# Fitting a minibinder to a CREG-like beta-barrel protein

The binder covers a patch of strands, loops and helices on a CREG-like beta-barrel domain-containing protein from Bdellovibrionota. The surface mixes aromatic and aliphatic side chains with several acidic ones, and a helical minibinder of 94 residues lies across it. Every structure and binding effect described here comes from computation, with nothing measured in the lab.

Target sequence, possibly one domain of the full protein: MTTNEQWNTALELLENCREGILSTHSLDVPGYPFGSLTPYALDQNNRPVILISAIAQHTKNLITNPKVCLTVAETADTQNKQALARLSFMADAELVSKDQDTFDRYFARFPESRAYFGTHDFAFYRLNPVRLRFIGGFGKIFWIEKEALK

Starting binder: SEETAEENRRENAEVIRRFLRVLDKSGQSEEFKAVVRRLLKAIAKEDFSHLNRVEFAKLVGKWLFVLFPDADGAEEFLKDIRKVVAAVAEEEKR

The two are predicted to dock like this:
Amino acid sequence: MTTNEQWNTALELLENCREGILSTHSLDVPGYPFGSLTPYALDQNNRPVILISAIAQHTKNLITNPKVCLTVAETADTQNKQALARLSFMADAELVSKDQDTFDRYFARFPESRAYFGTHDFAFYRLNPVRLRFIGGFGKIFWIEKEALK
Amino acid sequence: SEETAEENRRENAEVIRRFLRVLDKSGQSEEFKAVVRRLLKAIAKEDFSHLNRVEFAKLVGKWLFVLFPDADGAEEFLKDIRKVVAAVAEEEKR
Repeated sequence: MTTNEQWNTALELLENCREGILSTHSLDVPGYPFGSLTPYALDQNNRPVILISAIAQHTKNLITNPKVCLTVAETADTQNKQALARLSFMADAELVSKDQDTFDRYFARFPESRAYFGTHDFAFYRLNPVRLRFIGGFGKIFWIEKEALK
Repeated sequence: SEETAEENRRENAEVIRRFLRVLDKSGQSEEFKAVVRRLLKAIAKEDFSHLNRVEFAKLVGKWLFVLFPDADGAEEFLKDIRKVVAAVAEEEKR
């Protein structure tokens, strides 16, 4: 597969999923990862964006060490688990401010989030890619370098 | 459909009150309670009348679970939120 075909395969999975497991560096158990279920939307450059509260554990972890991994996987119906794809999106988290297009994309995907964003207790973070690992059915197994992302 | 939306508004408001009661009785910090209370009240001001009470409870319950996975004692609060969601679903089946 070409680099573009590899990225397009991973992007399809990212577009079709609505949430993943965010792995952060645990402050409470140093040296160990902390996993949390995290909804996301894609910005105009197909980078995942998450909306999280300062009082949440994964947010405290992420602020202290922005090196994260978002893992997304196809959800099975009962018959298709052998072909399920998954992607590890290793990234540096970055606070997003004053980017209304990005906010609106998130709100379009999660309309209820507009309400709690308005409380000012939550902030947007963008996951800037470092390197991606795709594992899918039919021998689709490859690394995606950040330069392949548009 | 206007009649259904009006019923959903009433029932969804009661779901919010049930979540607020769980929050108020929890052993969580005042900072945590203030943040979650503001969230629940903000959701209550929005129009979710397109969702019945089960759909609404599941939506709000999921967001509480996702947004506040606090390892320091949050498990009792989240367990009680799940009980409200389950209770609403059982009540709807009747």

At the start, the binder's second helix runs past the target's I55, D121, Y116 and A115, while its third helix meets P39, F110, E112, Y116 and F122. Each variant is built on the baseline, meaning the best design so far, and compared with it.

Variant 1. K62->R changes a lysine in the binder's third helix that forms a salt bridge with the target's E19. Predicted binding is unchanged. Arginine makes the same bridge, so either positive side chain seems to serve. The starting design remains the baseline.

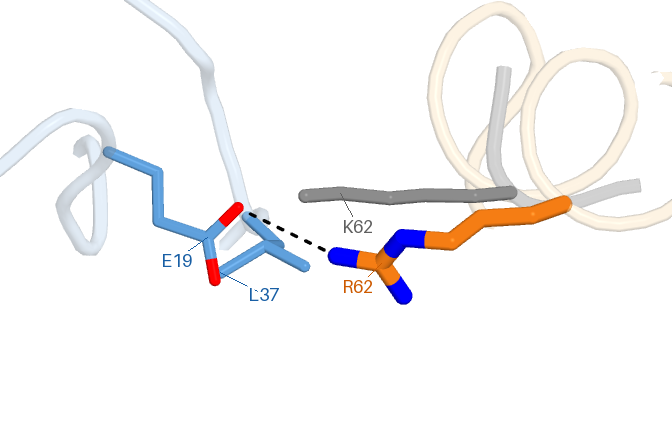
K62->R near the target's E19 and L37, with the old side chain in gray, the new one in orange and target residues in blue. In every panel, a dashed line is a polar contact in that particular model; the discussion ignores those that don't recur across predictions.

Variant 2. K62->L puts a hydrophobic residue in place of the same lysine, the partner of the target's E19. Predicted binding is reduced, and the substitution is dropped. The complex cannot be modelled with confidence, so there are no new contacts to interpret. Losing the charge that lysine and arginine share is a plausible cause, since leucine cannot pair with a glutamate.

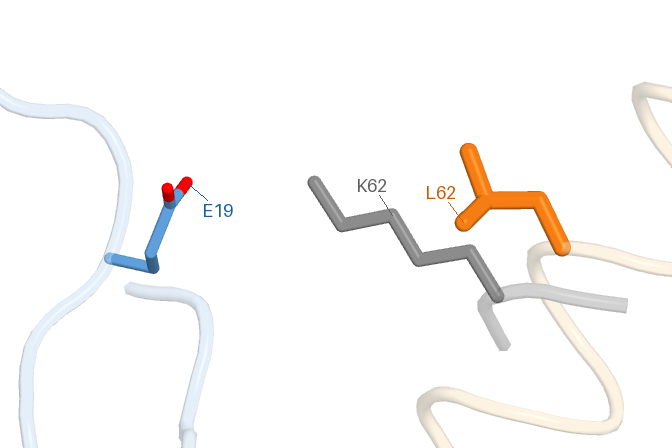
K62->L beside the target's E19.

Variant 3. K41->E reverses a charge in the binder's second helix, at a lysine with no consistent target contact. The change leaves predicted binding where it was. Glutamate finds no partner either, which suggests that charge matters little at this spot. The baseline keeps its lysine.

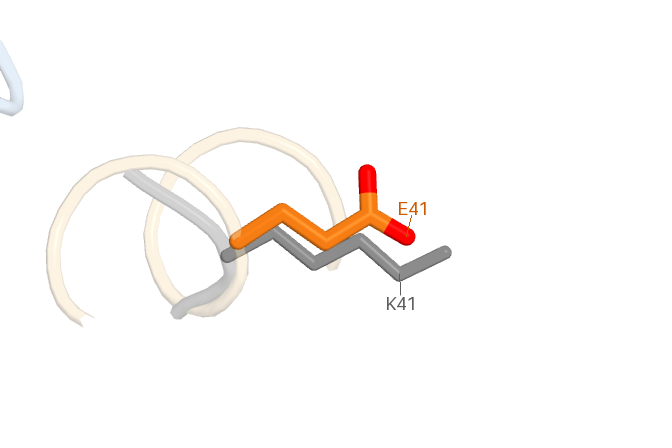
K41->E, with no target residue near enough to draw.

Variant 4. E46->K reverses the charge of a binder loop residue that rests against the target's A115. This time predicted binding is reduced, so E46 stays. Lysine still touches A115, while elsewhere the binder's D70 gains contact with the target's F34 and its P69 leaves the target's H58. These contacts do not explain the decline, though the target's nearby R114 may make a positive charge less welcome.

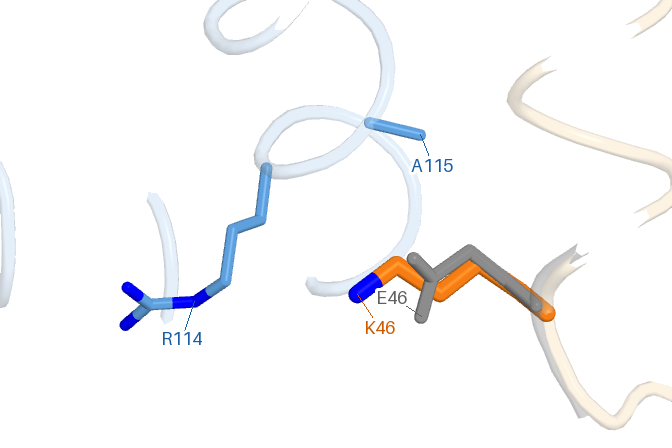
E46->K next to the target's R114 and A115.

Variant 5. W63->R replaces a large aromatic residue in the third helix that lies against the target's P39, F110, E112 and Y116 and hydrogen-bonds to E112. Predicted binding is unchanged, and the baseline stands. Arginine reaches only E112 and Y116, and the binder shifts. Its L39 loses the target's F122, its A42 and E46 lose A115, and its D70 picks up F34 and Q57. The new contacts may offset the lost ones, or the tryptophan may contribute less than its size suggests.

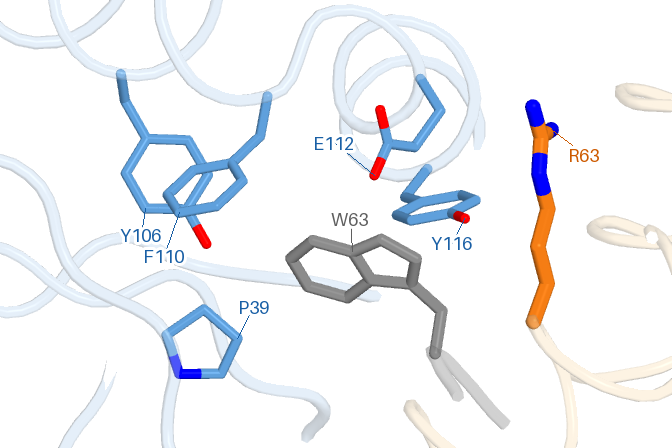
W63->R among the target's P39, Y106, F110, E112 and Y116.

Variant 6. I43->P alters a residue late in the second helix that only grazes the target's A115. The result is reduced predicted binding, and isoleucine is retained. Proline grazes A115 too, and the binder's D70 gains contact with the target's F34. The likely cost is within the binder: proline lacks the backbone NH that a helix uses for hydrogen bonding, and it may strain this segment.

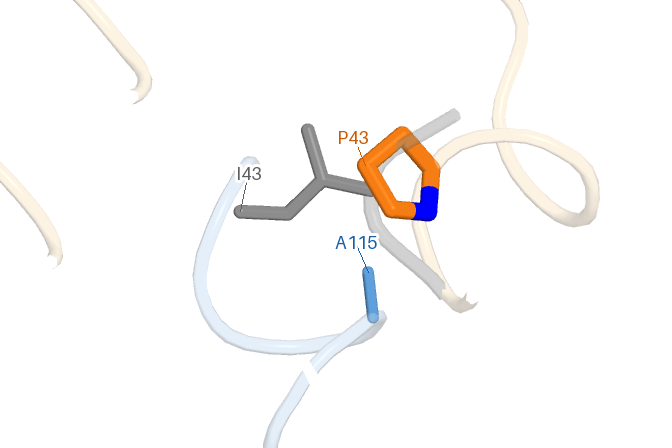
I43->P near the target's A115.

Variant 7. L39->V shortens a side chain in the second helix that sits against the target's Y116 and F122. Predicted binding holds level. Valine reaches both aromatic rings, so a somewhat smaller hydrophobic residue appears adequate here. With nothing gained, the baseline keeps leucine.

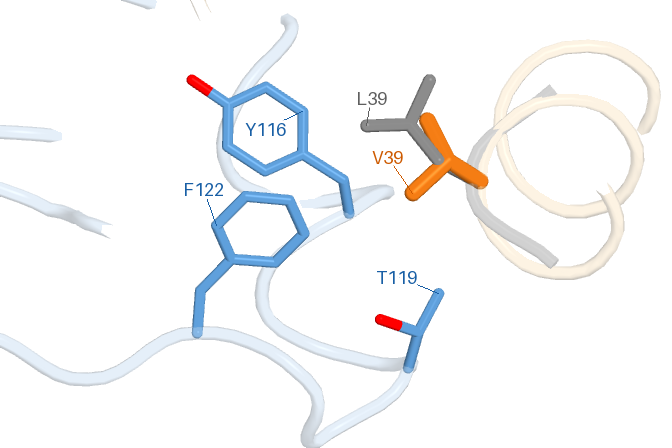
L39->V with the target's Y116, T119 and F122.

Variant 8. L67->H changes a leucine in the third helix that also contacts the target's Y116 and F122. Predicted binding is greatly improved, and this becomes the baseline. Histidine keeps both contacts and adds a hydrogen bond to Y116. The binder's A42 and I43 now meet that tyrosine as well, while its D70 gains the target's F34 and its P69 loses H58. A ring that can both pack and hydrogen-bond suits a tyrosine, and it probably helps the two helices settle around Y116.

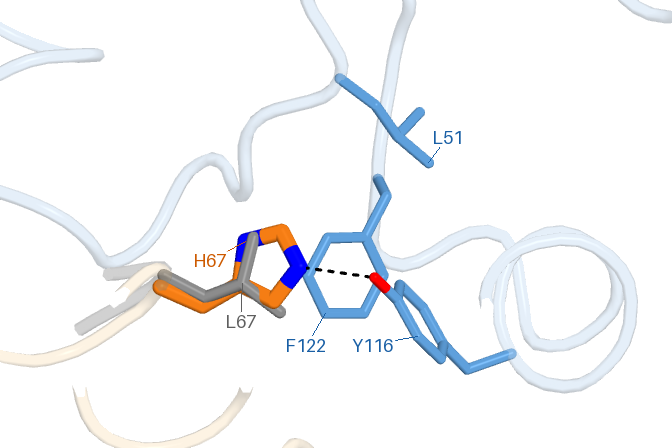
L67->H beside the target's L51, Y116 and F122.

Variant 9. A71->V enlarges a residue in the loop after the third helix, where alanine just brushes the target's I55. The substitution improves predicted binding and joins H67 in the baseline. Valine sits firmly against I55, although the binder's W63 loses its contact with the target's Y116. The two extra methyl groups probably fill space beside a hydrophobic side chain that alanine left partly uncovered.

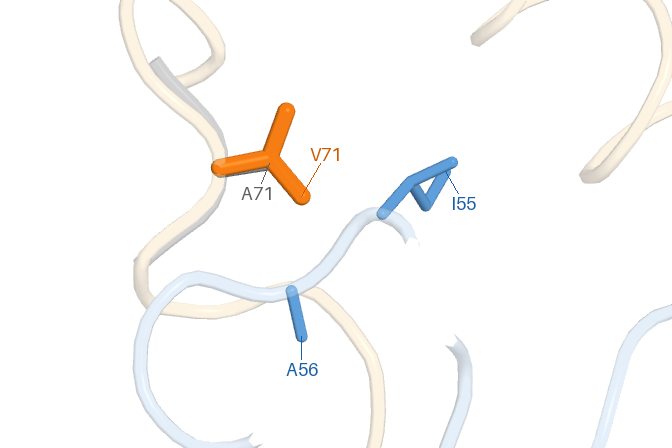
A71->V near the target's I55 and A56.

Variant 10. Q28->A/L59->M pairs two binder substitutions. Q28 lies in a loop with no regular target contact, and L59, in the third helix, leans on the target's E112. Predicted binding is improved, and both are carried forward. A28 remains away from the target, M59 still meets E112, and the binder's F48 adds a contact with the target's A115. Flexible methionine might let its neighbours fit more closely, but neither substitution is tried alone, so the gain belongs to the pair.

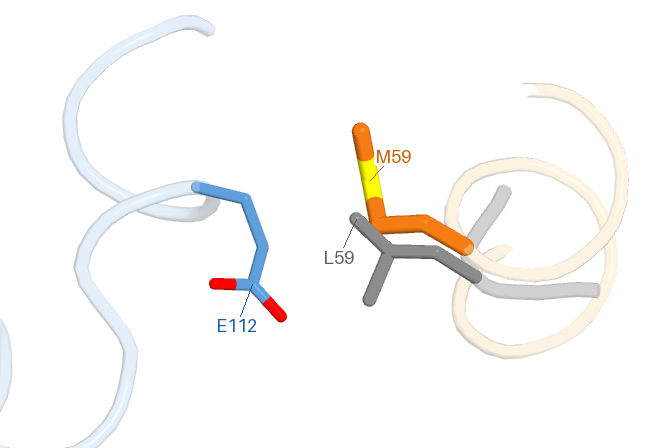
The L59->M substitution beside the target's E112.

Variant 11. K62->R returns on the current baseline, where the lysine no longer holds a stable contact with the target. There is no clear change in predicted binding, and K62 stays. Arginine restores the salt bridge to the target's E19, while the binder's F48 loses the target's A115. The bridge may add little in this setting, as exposed ion pairs must compete with water.

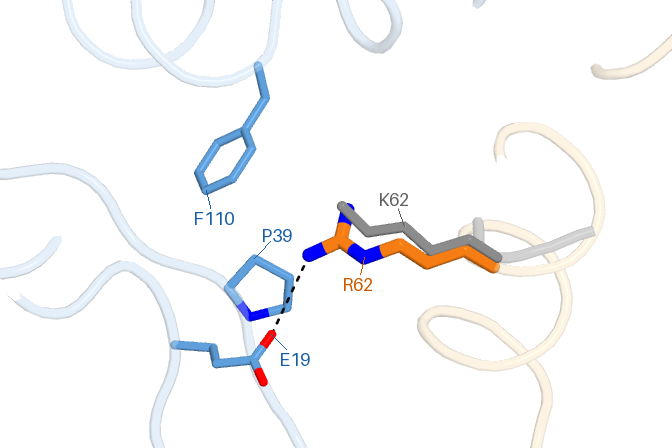
K62->R with the target's E19, P39 and F110.

Variant 12. V35->A trims a residue in the second helix that is lodged against the target's I55 and D121. Predicted binding is sharply reduced, and valine is kept. Alanine hardly reaches either residue. The binder's F68 gains the target's S53, and its F48 loses A115. Removing two methyl groups probably leaves a gap beside I55 that the surrounding residues cannot close.

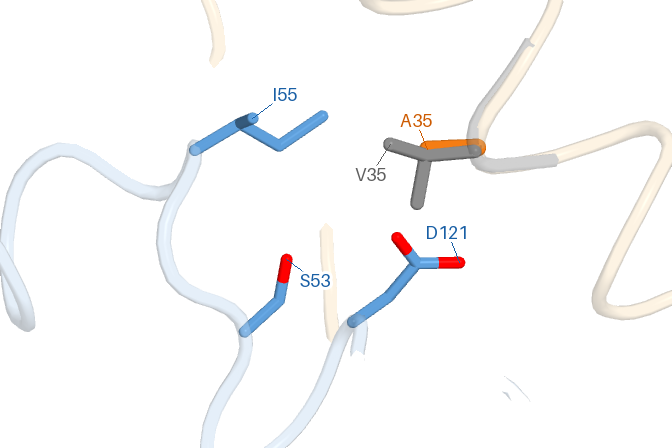
V35->A near the target's S53, I55 and D121.

Variant 13. V35->N puts a polar side chain of similar size in place of the valine that contacts the target's I55 and D121. Predicted binding is again greatly reduced, so the baseline stands. Asparagine touches both residues, but the binder's A42 and I43 lose the target's Y116 and its F48 loses A115, even as W63 regains Y116. Taken with the alanine result, this suggests that the position needs both bulk and a nonpolar surface. An amide pressed against isoleucine probably gives up water without finding a good replacement.

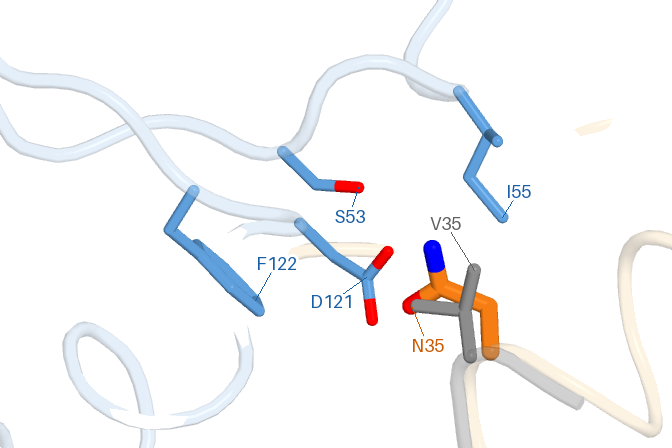
V35->N among the target's S53, I55, D121 and F122.

Variant 14. K25->R/A74->S changes residues in the binder's first and fourth helices, neither of which has a lasting target contact. Together they reduce predicted binding, and both are discarded. The new side chains also stay clear of the target, but the binder's D70 loses its packing and hydrogen bond with the target's H58. An indirect disturbance of the loop carrying D70 is possible, though it cannot be assigned to either substitution.

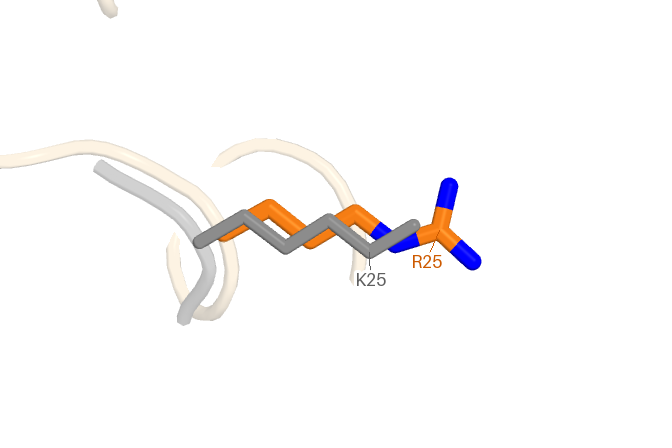
The K25->R substitution, with no target residue close enough to show.

Variant 15. W63->I replaces the tryptophan, which now contacts the target's P39, F110 and E112 and hydrogen-bonds to E112. Predicted binding is unchanged, and tryptophan remains. Isoleucine touches E112 and Y116, without the hydrogen bond or the other two contacts. Since arginine was also tolerated, the indole ring appears to be dispensable.

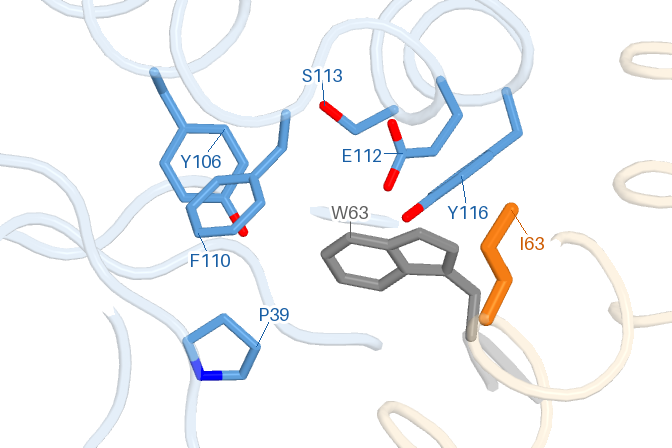
W63->I surrounded by the target's P39, Y106, F110, E112, S113 and Y116.

The best design overall is the baseline set in variant 10, carrying Q28->A/L59->M/L67->H/A71->V. Its interface is modelled with confidence, and its predicted binding is greatly improved over the start.

Final binder: SEETAEENRRENAEVIRRFLRVLDKSGASEEFKAVVRRLLKAIAKEDFSHLNRVEFAKMVGKWLFVHFPDVDGAEEFLKDIRKVVAAVAEEEKR

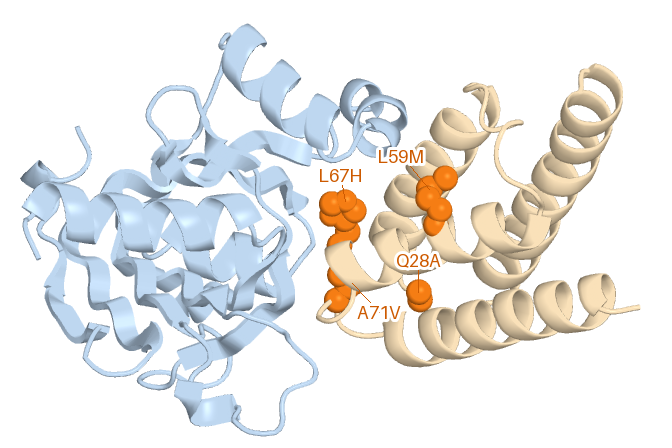
The final complex, with the target in pale blue, the binder in pale orange and the side chains that differ from the start as orange spheres.

The predictions favor a binder that grips two features of this target: I55 and the aromatic pair Y116 and F122. Around I55, they favor valine at binder positions 35 and 71, giving close nonpolar packing. At the aromatic pair, they favor histidine at binder position 67, which packs and hydrogen-bonds to Y116, supported by leucine or valine at 39. The final model also has the binder's R38 paired with the target's D121 and its D70 hydrogen-bonded near Q57 and H58, though neither is tested by substitution.

On the binder's periphery, position 62 takes lysine or arginine, position 63 accepts quite different side chains, and A28 with M59 is favored as a pair. The predictions argue against a small or polar residue at 35, proline at 43, lysine at 46, leucine at 62 and the combination of R25 with S74.